# Mutational analysis of a nanobody designed against a CheX-like protein

An arginine projects from a helix of the target, a bacterial chemotaxis phosphatase CheX-like domain-containing protein, at the edge of a largely helical site rich in methionines and acidic residues. A 112-residue nanobody was modelled against this site. Every statement about binding rests on computed assessments of predicted structures, and nothing was measured.

Target sequence: MGNVKEILAESIFEVFERMFFIFLEPGGQAPVHDYEAAIRFDGPRRGTIRILFTRPVARLMVRNMLGLDNGAVTEQQVADCVKEAANMVSGNFLVHLDASKKFTMSLPEFSARPSPPQAGPGDALLFDFDCEAGKMRVVLEMQA

Starting nanobody: EVQLVESGGGLVQAGGSLRLSCVASGIDISNHPMAWYRQPPGNERDWVATILTYATFYADSVKGRFTVSRDNAKNTLYLQMNSLEPEDTATYYCWDQFERIWGQGTLVTVSS

Co-folded model of the target and the binder:
Amino acid sequence: MGNVKEILAESIFEVFERMFFIFLEPGGQAPVHDYEAAIRFDGPRRGTIRILFTRPVARLMVRNMLGLDNGAVTEQQVADCVKEAANMVSGNFLVHLDASKKFTMSLPEFSARPSPPQAGPGDALLFDFDCEAGKMRVVLEMQA
Amino acid sequence: EVQLVESGGGLVQAGGSLRLSCVASGIDISNHPMAWYRQPPGNERDWVATILTYATFYADSVKGRFTVSRDNAKNTLYLQMNSLEPEDTATYYCWDQFERIWGQGTLVTVSS
């Protein structure tokens, strides 16, 4: 059994490497993130996963997902691709967290003006990542 | 054994239509980003269309003529191709973005 932090980190690395060809490494906090995708989940545990992206990372995700070497990247493509990333990270995480598969997940929600994560009571995990294109953050808030 | 198997290719006259299928076995593709690519004779493999959980995307050259879809009960990805042009001649490949696997390809030839 791995701890929650380790399971989530592995899910983030796997999804970003396999789907987006983006190799993440631990990094520093970005001063501003440009986009957020969020998913709520319920079942054996309840929580929220938020993934925050700088613009260059989100644009690279679109190009790699859609095979666009020279094509323009639209804001709608960004919204759809970052929501898909949240869906895949959350699904992969929850399956490995509890193999019973009794979790339900919300539809992913997109924001072009994300609020910073707030320090709060309870179990919150924050990950900051670098990649060649820029910075990314993942926030897990989970209730007991 | 995990595989993607395309079918439905063939010879068709310009202006005609074809529907390609890609049947997955050994994996469940219901929530995977899936795509169609094509490789014209003597050329590189080009992106055609992608289907996500909540969205679809198309290369400019096929937009309005091609439609990607899936049937989760049949574990199958489709590409409906209408108003075909000779420039659509290629081997068409199914791609599972998450598993990073290709199908074997199915040849589409569009004659003038």

Residues are numbered sequentially along each chain, without an antibody numbering scheme. All mutations were in the nanobody, and each variant was built from and compared with the reference, the best design up to that point.

(1) The mutations p.Thr53His/p.Tyr54Phe lay in CDR2, where Thr53 hydrogen-bonded to target Glu84 and Tyr54 rested against target Leu107 and Pro108. Predicted binding improved, and the variant became the reference. His53 kept the bonds to Glu84, packed against it and added a hydrogen bond to target Asn87, which Phe54 also reached. The extra contacts may explain the gain, although neither mutation was tested alone.

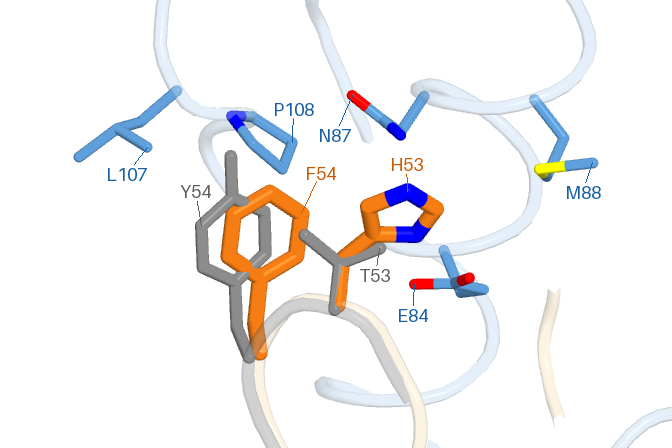
The p.Thr53His/p.Tyr54Phe site, with old side chains in gray, new ones in orange, and target Glu84, Asn87, Leu107 and Pro108 in blue. Each close-up shows one of several predicted models, with close polar atoms joined by dashes; some don't hold up in repeat predictions, and the text doesn't count them.

(2) In p.Pro33Asp/p.Phe98Leu, the CDR1 proline had touched target Met19, Met65, Glu84 and Met88, and the CDR3 phenylalanine target Glu14, Val15, Arg18, Met19 and Met88. The prediction was a severe impairment, and the reference stood. The variant could not be placed reliably on the target. A charge among methionines and the loss of a broad ring were both plausible causes.

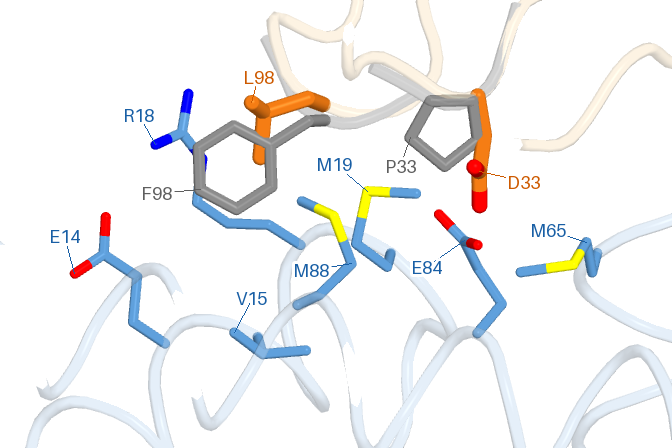
The p.Pro33Asp/p.Phe98Leu mutations with target Arg18, Met19, Met65 and Met88.

(3) The mutation p.Phe54Leu replaced the CDR2 ring lying against target Asn87, Leu107 and Pro108. Bearing it, the nanobody was predicted to bind less strongly, so Phe54 was retained. Leu54 gained contact with target Glu84 but no longer reached Leu107, and binder His53 lost its side-chain hydrogen bond to Glu84. The ring probably spanned this patch better.

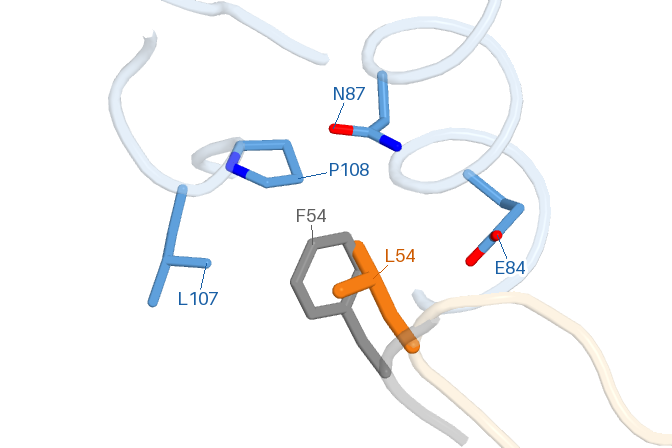
The p.Phe54Leu mutation with target Glu84, Asn87, Leu107 and Pro108.

(4) The pair p.Phe57Ser/p.Phe98Arg changed a CDR2 ring that touched target Leu66, Gln77 and Asp80, and the CDR3 ring beside target Arg18 and Met19. The variant was expected to lose much of its affinity and was set aside. The nanobody adopted a different pose, with Ser57 only grazing target Met65, and Arg98 bonding to target Asn87 and lying against Gly91 and Val95. Removing two hydrophobic supports at once may have undermined the original arrangement.

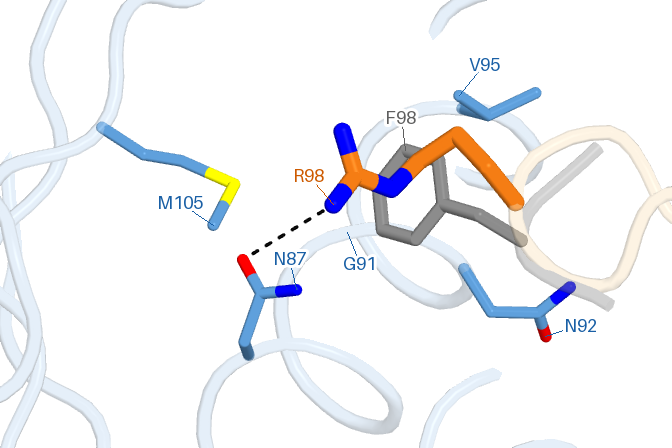
The p.Phe98Arg mutation with target Asn87, Gly91 and Val95, the earlier nanobody superimposed on the variant's pose.

(5) In p.Pro33His/p.Leu52Pro, the CDR1 proline among the target methionines was changed along with the CDR2 leucine that touched target Met65 and Glu84. Computed binding fell sharply, leaving the reference in place. No dependable model of the complex emerged. Histidine may have crowded the methionines, or the new proline may have distorted CDR2.

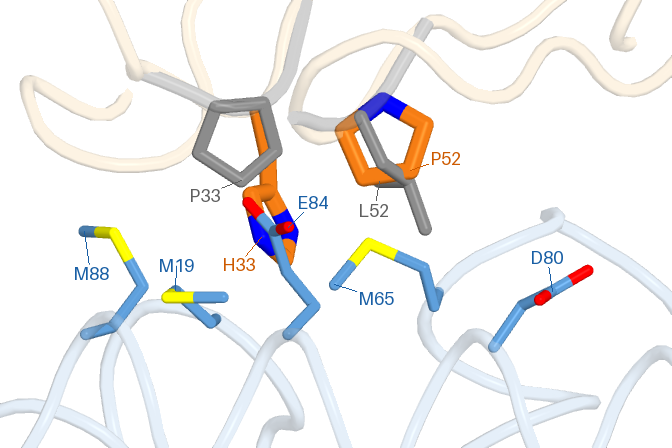
The p.Pro33His/p.Leu52Pro variant overlaid on the earlier pose, with target Met19, Met65, Glu84 and Met88.

(6) The mutation p.Ala55Lys lengthened a small CDR2 side chain that sat against target Asp80. A large impairment was predicted, and Ala55 was kept. Lys55 still touched Asp80 but formed no salt bridge, despite the opposite charges. The contacts did not explain the size of the loss.

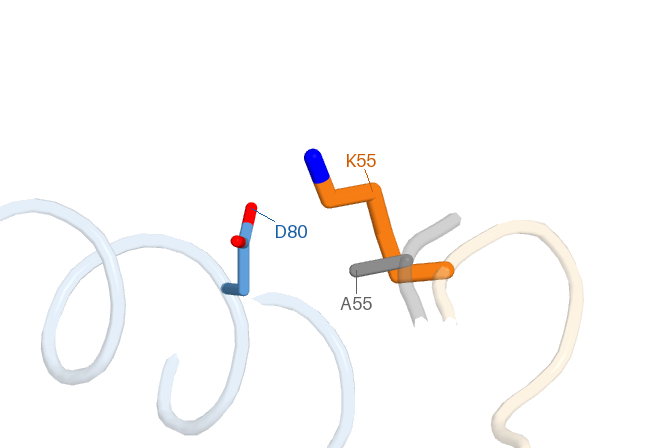
The p.Ala55Lys mutation beside target Asp80.

(7) The pair p.Leu52Lys/p.Phe54Trp altered two CDR2 residues, the first against target Met65 and Glu84, the second against target Asn87, Leu107 and Pro108. With these mutations the nanobody was predicted to bind far less strongly, and neither was retained. Its position on the target was uncertain. A charge beside Met65 or an oversized ring could have been responsible.

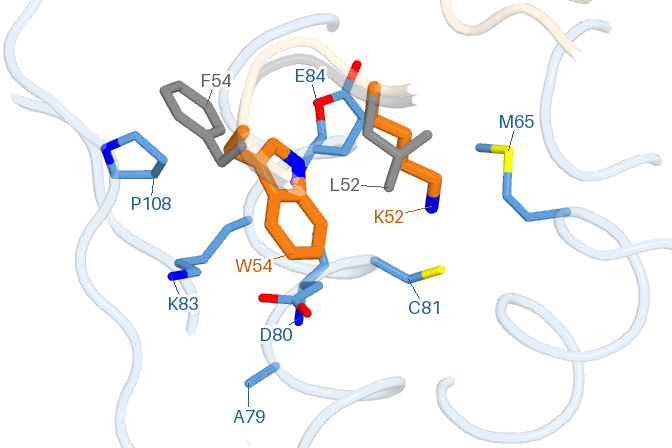
The p.Leu52Lys/p.Phe54Trp variant overlaid on the earlier pose, with target Met65, Asp80, Glu84 and Pro108.

(8) The mutation p.Phe57Trp enlarged the CDR2 ring that met target Leu66, Gln77 and Asp80. The variant gained predicted affinity and became the reference. Trp57 kept those partners, reached target Val62, Met65 and Cys81, and hydrogen-bonded to Asp80. The indole's wider surface and hydrogen-bond donor apparently outweighed two lost contacts, those of binder Trp47 with target Leu68 and binder Thr50 with target Leu66.

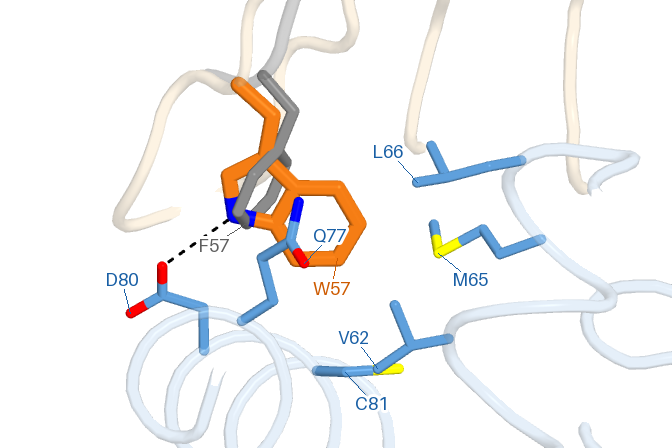
The p.Phe57Trp mutation with target Val62, Met65, Leu66, Gln77, Asp80 and Cys81.

(9) In p.Pro33Asn, an amide replaced the CDR1 ring that touched target Met19, Met65, Glu84 and Met88. Modelled binding was greatly reduced, and proline stayed. Asn33 touched only Glu84, while binder Leu52 lost contacts and His53 lost its bond to target Asn87. Proline's compact, nonpolar ring probably suited the methionines and helped seat the neighbouring loop.

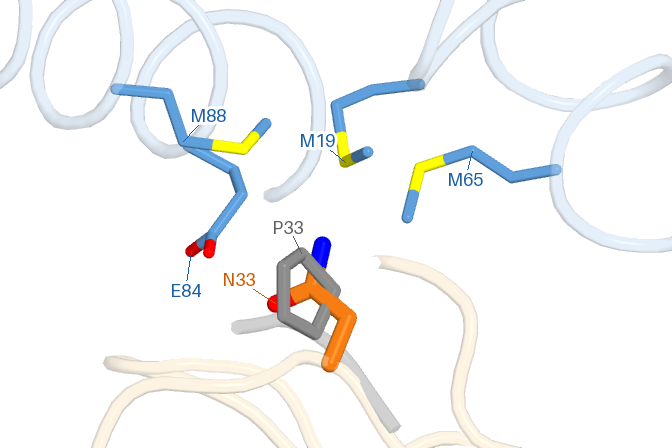
The p.Pro33Asn mutation with target Met19, Met65, Glu84 and Met88.

(10) The pair p.Trp57Leu/p.Gln97Val replaced the indole bonded to target Asp80 and a CDR3 glutamine that touched target Met19 and Met65 and bonded to the Met19 backbone. An improvement was predicted, and both mutations entered the reference. Leu57 touched only target Leu66 and Asp80, Val97 touched only Met19, and binder Thr50 regained Leu66. These sparser contacts did not explain the gain, although valine may be less costly than glutamine to bury against methionine. The two contributions were not separated.

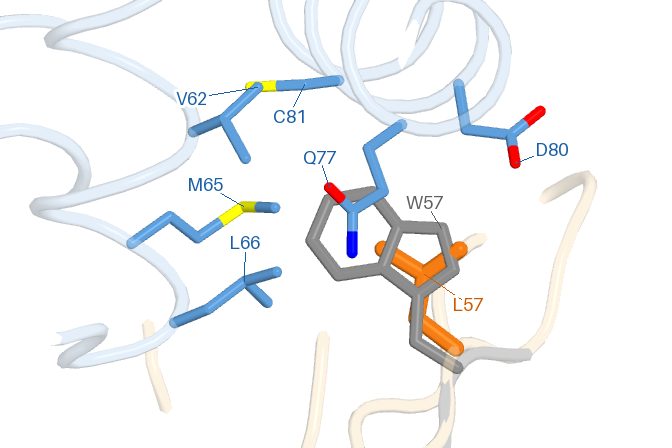
The p.Trp57Leu mutation with target Val62, Met65, Leu66 and Asp80.

(11) In p.Pro33Ser/p.Phe54Asp, the proline had rested on target Met19 and Met88, and the phenylalanine on target Asn87, Leu107 and Pro108. So mutated, the nanobody was computed to bind much more weakly, and the reference was unchanged. No trustworthy pose was obtained. Both mutations put polar groups against largely nonpolar surfaces, a likely cause of the loss.

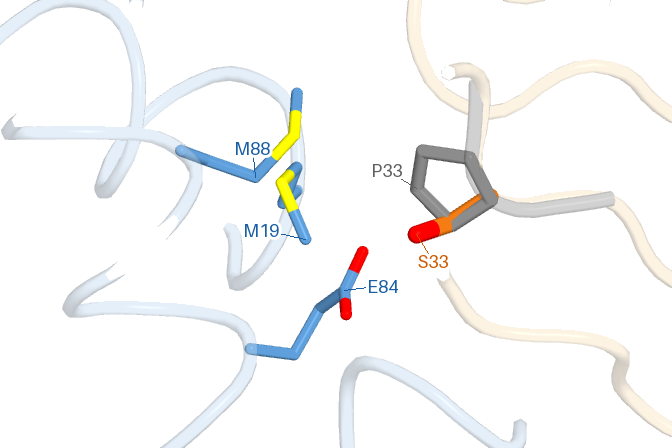
The p.Pro33Ser mutation overlaid on the earlier pose, with target Met19, Glu84 and Met88.

(12) The pair p.Leu52Tyr/p.Phe98Asp changed the leucine against target Met65, Asp80 and Glu84, and the ring against target Glu14, Val15, Arg18, Met19 and Met88. The variant was expected to lose a great deal of affinity and was dropped. Its binding mode remained unresolved. Tyrosine may have been too bulky, and aspartate would be a poor match for the methionines and for Glu14.

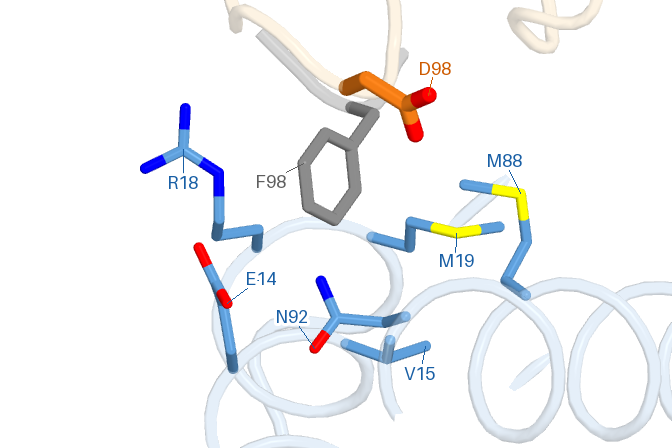
The p.Phe98Asp mutation overlaid on the earlier pose, with target Glu14, Val15, Arg18, Met19 and Met88.

(13) In p.Thr50Val/p.Glu99Asp, the CDR2 threonine had touched target Leu66, and the CDR3 glutamate had formed a salt bridge with target Arg18. Predicted binding was essentially unchanged, and the reference was kept. Both interactions persisted, and binder framework Tyr37 gained a hydrogen bond to the Leu66 backbone. Preserving size at one position and charge at the other seemed sufficient.

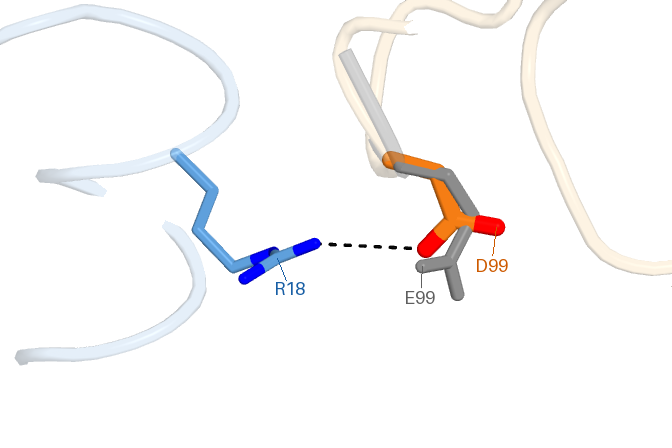
The p.Glu99Asp mutation beside target Arg18.

(14) The mutation p.Thr50Ile placed a larger branched side chain where threonine met target Leu66. The computed result was an impairment, so Thr50 remained. Ile50 touched target Met65 as well as Leu66. Since the smaller valine had been tolerated in the preceding pair, crowding was a likelier cause than loss of the hydroxyl.

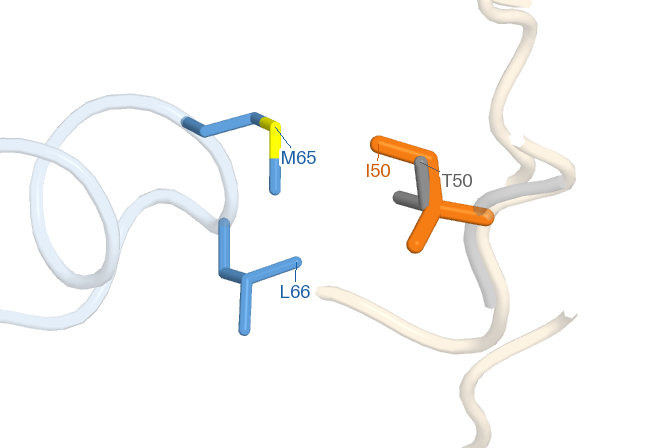
The p.Thr50Ile mutation with target Met65 and Leu66.

(15) The mutation p.Val97Thr introduced a hydroxyl into the CDR3 residue against target Met19. Bearing it, the nanobody was predicted to bind with about the same strength, and Val97 was kept. Thr97 made the same contact, suggesting that a small branched shape mattered more here than strict hydrophobicity.

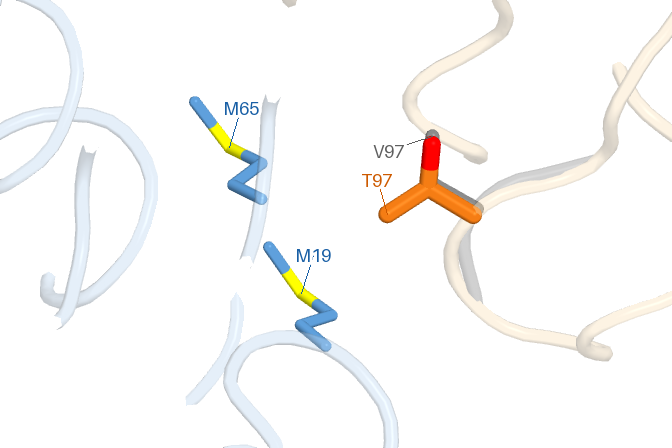
The p.Val97Thr mutation with target Met19 and Met65.

(16) In p.Leu52Asn, a polar residue of similar size replaced the leucine against target Met65, Asp80 and Glu84. The variant lost much of its predicted affinity and was not adopted. Modelling gave no reliable placement, but the outcome suggested that this position needed nonpolar surface despite its acidic neighbours.

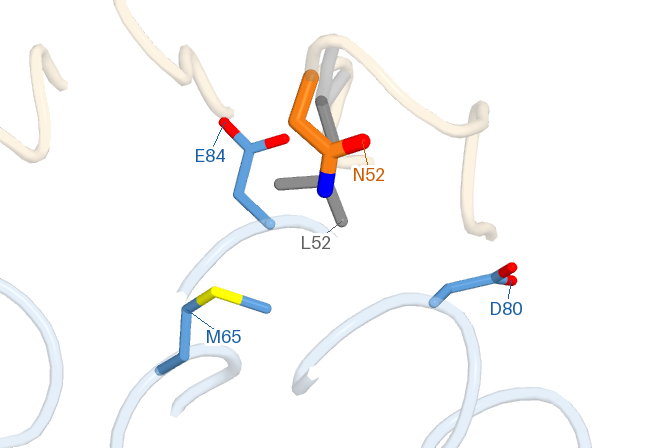
The p.Leu52Asn mutation overlaid on the earlier pose, with target Met65, Asp80 and Glu84.

(17) The pair p.Asp28Thr/p.His53Pro changed a CDR1 aspartate with no consistent target contact and the histidine bonded to target Glu84 and Asn87. Predicted binding dropped steeply, and the reference held. Thr28 likewise had no stable partner, while Pro53 touched target Glu84 and Met88 without hydrogen bonds, and binder Phe98 lost target Glu14 and Val15. Proline, which cannot donate a hydrogen bond, was the likelier cause, although it was not tested alone.

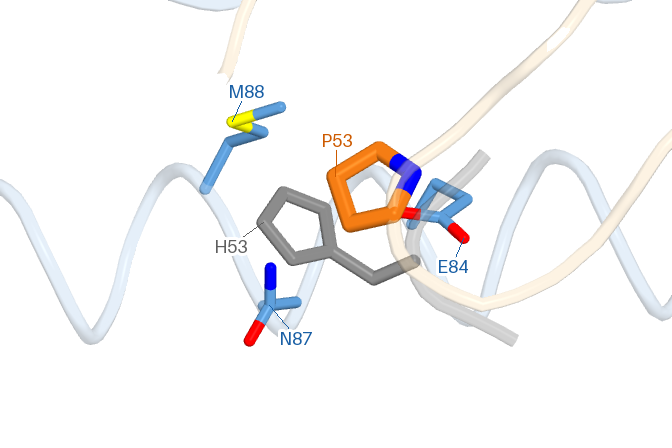
The p.His53Pro mutation with target Glu84, Asn87 and Met88.

(18) The mutation p.Leu52Ile moved the branch point of the side chain against target Met65, Asp80 and Glu84. A large impairment was predicted, and leucine was retained. Ile52 kept both acidic partners but lost Met65, which implied that leucine's shape mattered as well as its hydrophobicity.

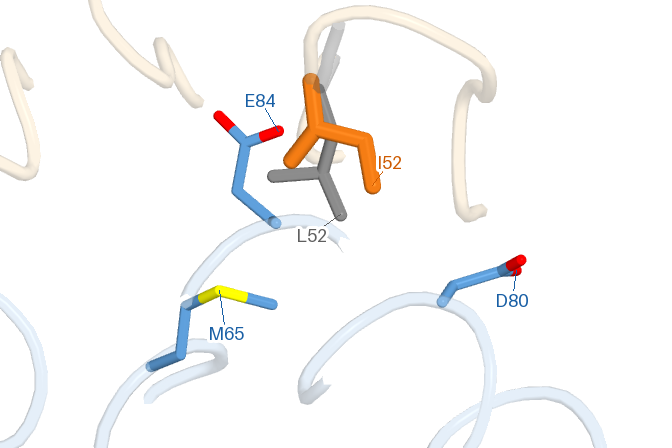
The p.Leu52Ile mutation with target Met65, Asp80 and Glu84.

The best design overall was variant 10, which differed from the start by p.Thr53His/p.Tyr54Phe/p.Phe57Leu/p.Gln97Val. Its predicted binding was far better than that of the starting nanobody, and its interface was modelled with confidence.

Final nanobody: EVQLVESGGGLVQAGGSLRLSCVASGIDISNHPMAWYRQPPGNERDWVATILHFATLYADSVKGRFTVSRDNAKNTLYLQMNSLEPEDTATYYCWDVFERIWGQGTLVTVSS

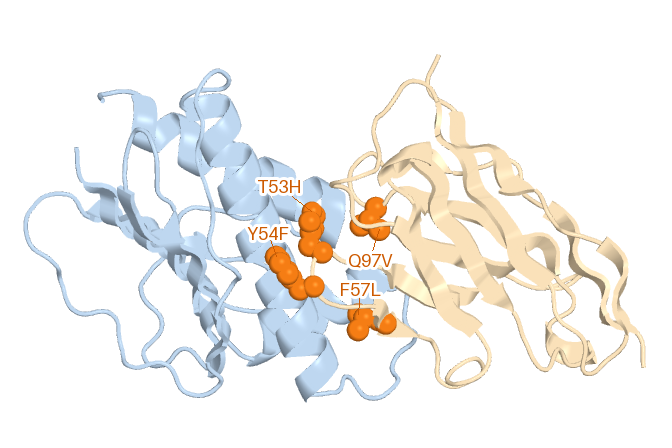
The final complex, with the target in pale blue, the nanobody in pale orange, and side chains that differ from the start as orange spheres.

The predictions favored closely fitted nonpolar side chains over the target's methionines. The clearest requirements were binder Pro33, against target Met19 and Met88, and binder Leu52, against target Met65, where even isoleucine was costly. Binder Phe98 covered the patch around target Arg18 and Met19, and every variant lacking it fared far worse, although each carried a second mutation. Around this core, the predictions favored a hydrogen-bonding His53 facing target Glu84 and Asn87, and phenylalanine over leucine at binder position 54, against target Leu107 and Pro108.

Other binder positions allowed more latitude. Position 57 suited tryptophan or, together with Val97, leucine. Position 97 accepted valine or threonine, and either acidic residue at 99 preserved the salt bridge to target Arg18. The predictions argued against polar replacements at 33 and 52, isoleucine at 50, lysine in place of the small Ala55 and, less certainly, proline at 53. Neither an added contact nor an opposite charge was enough in itself to improve predicted binding.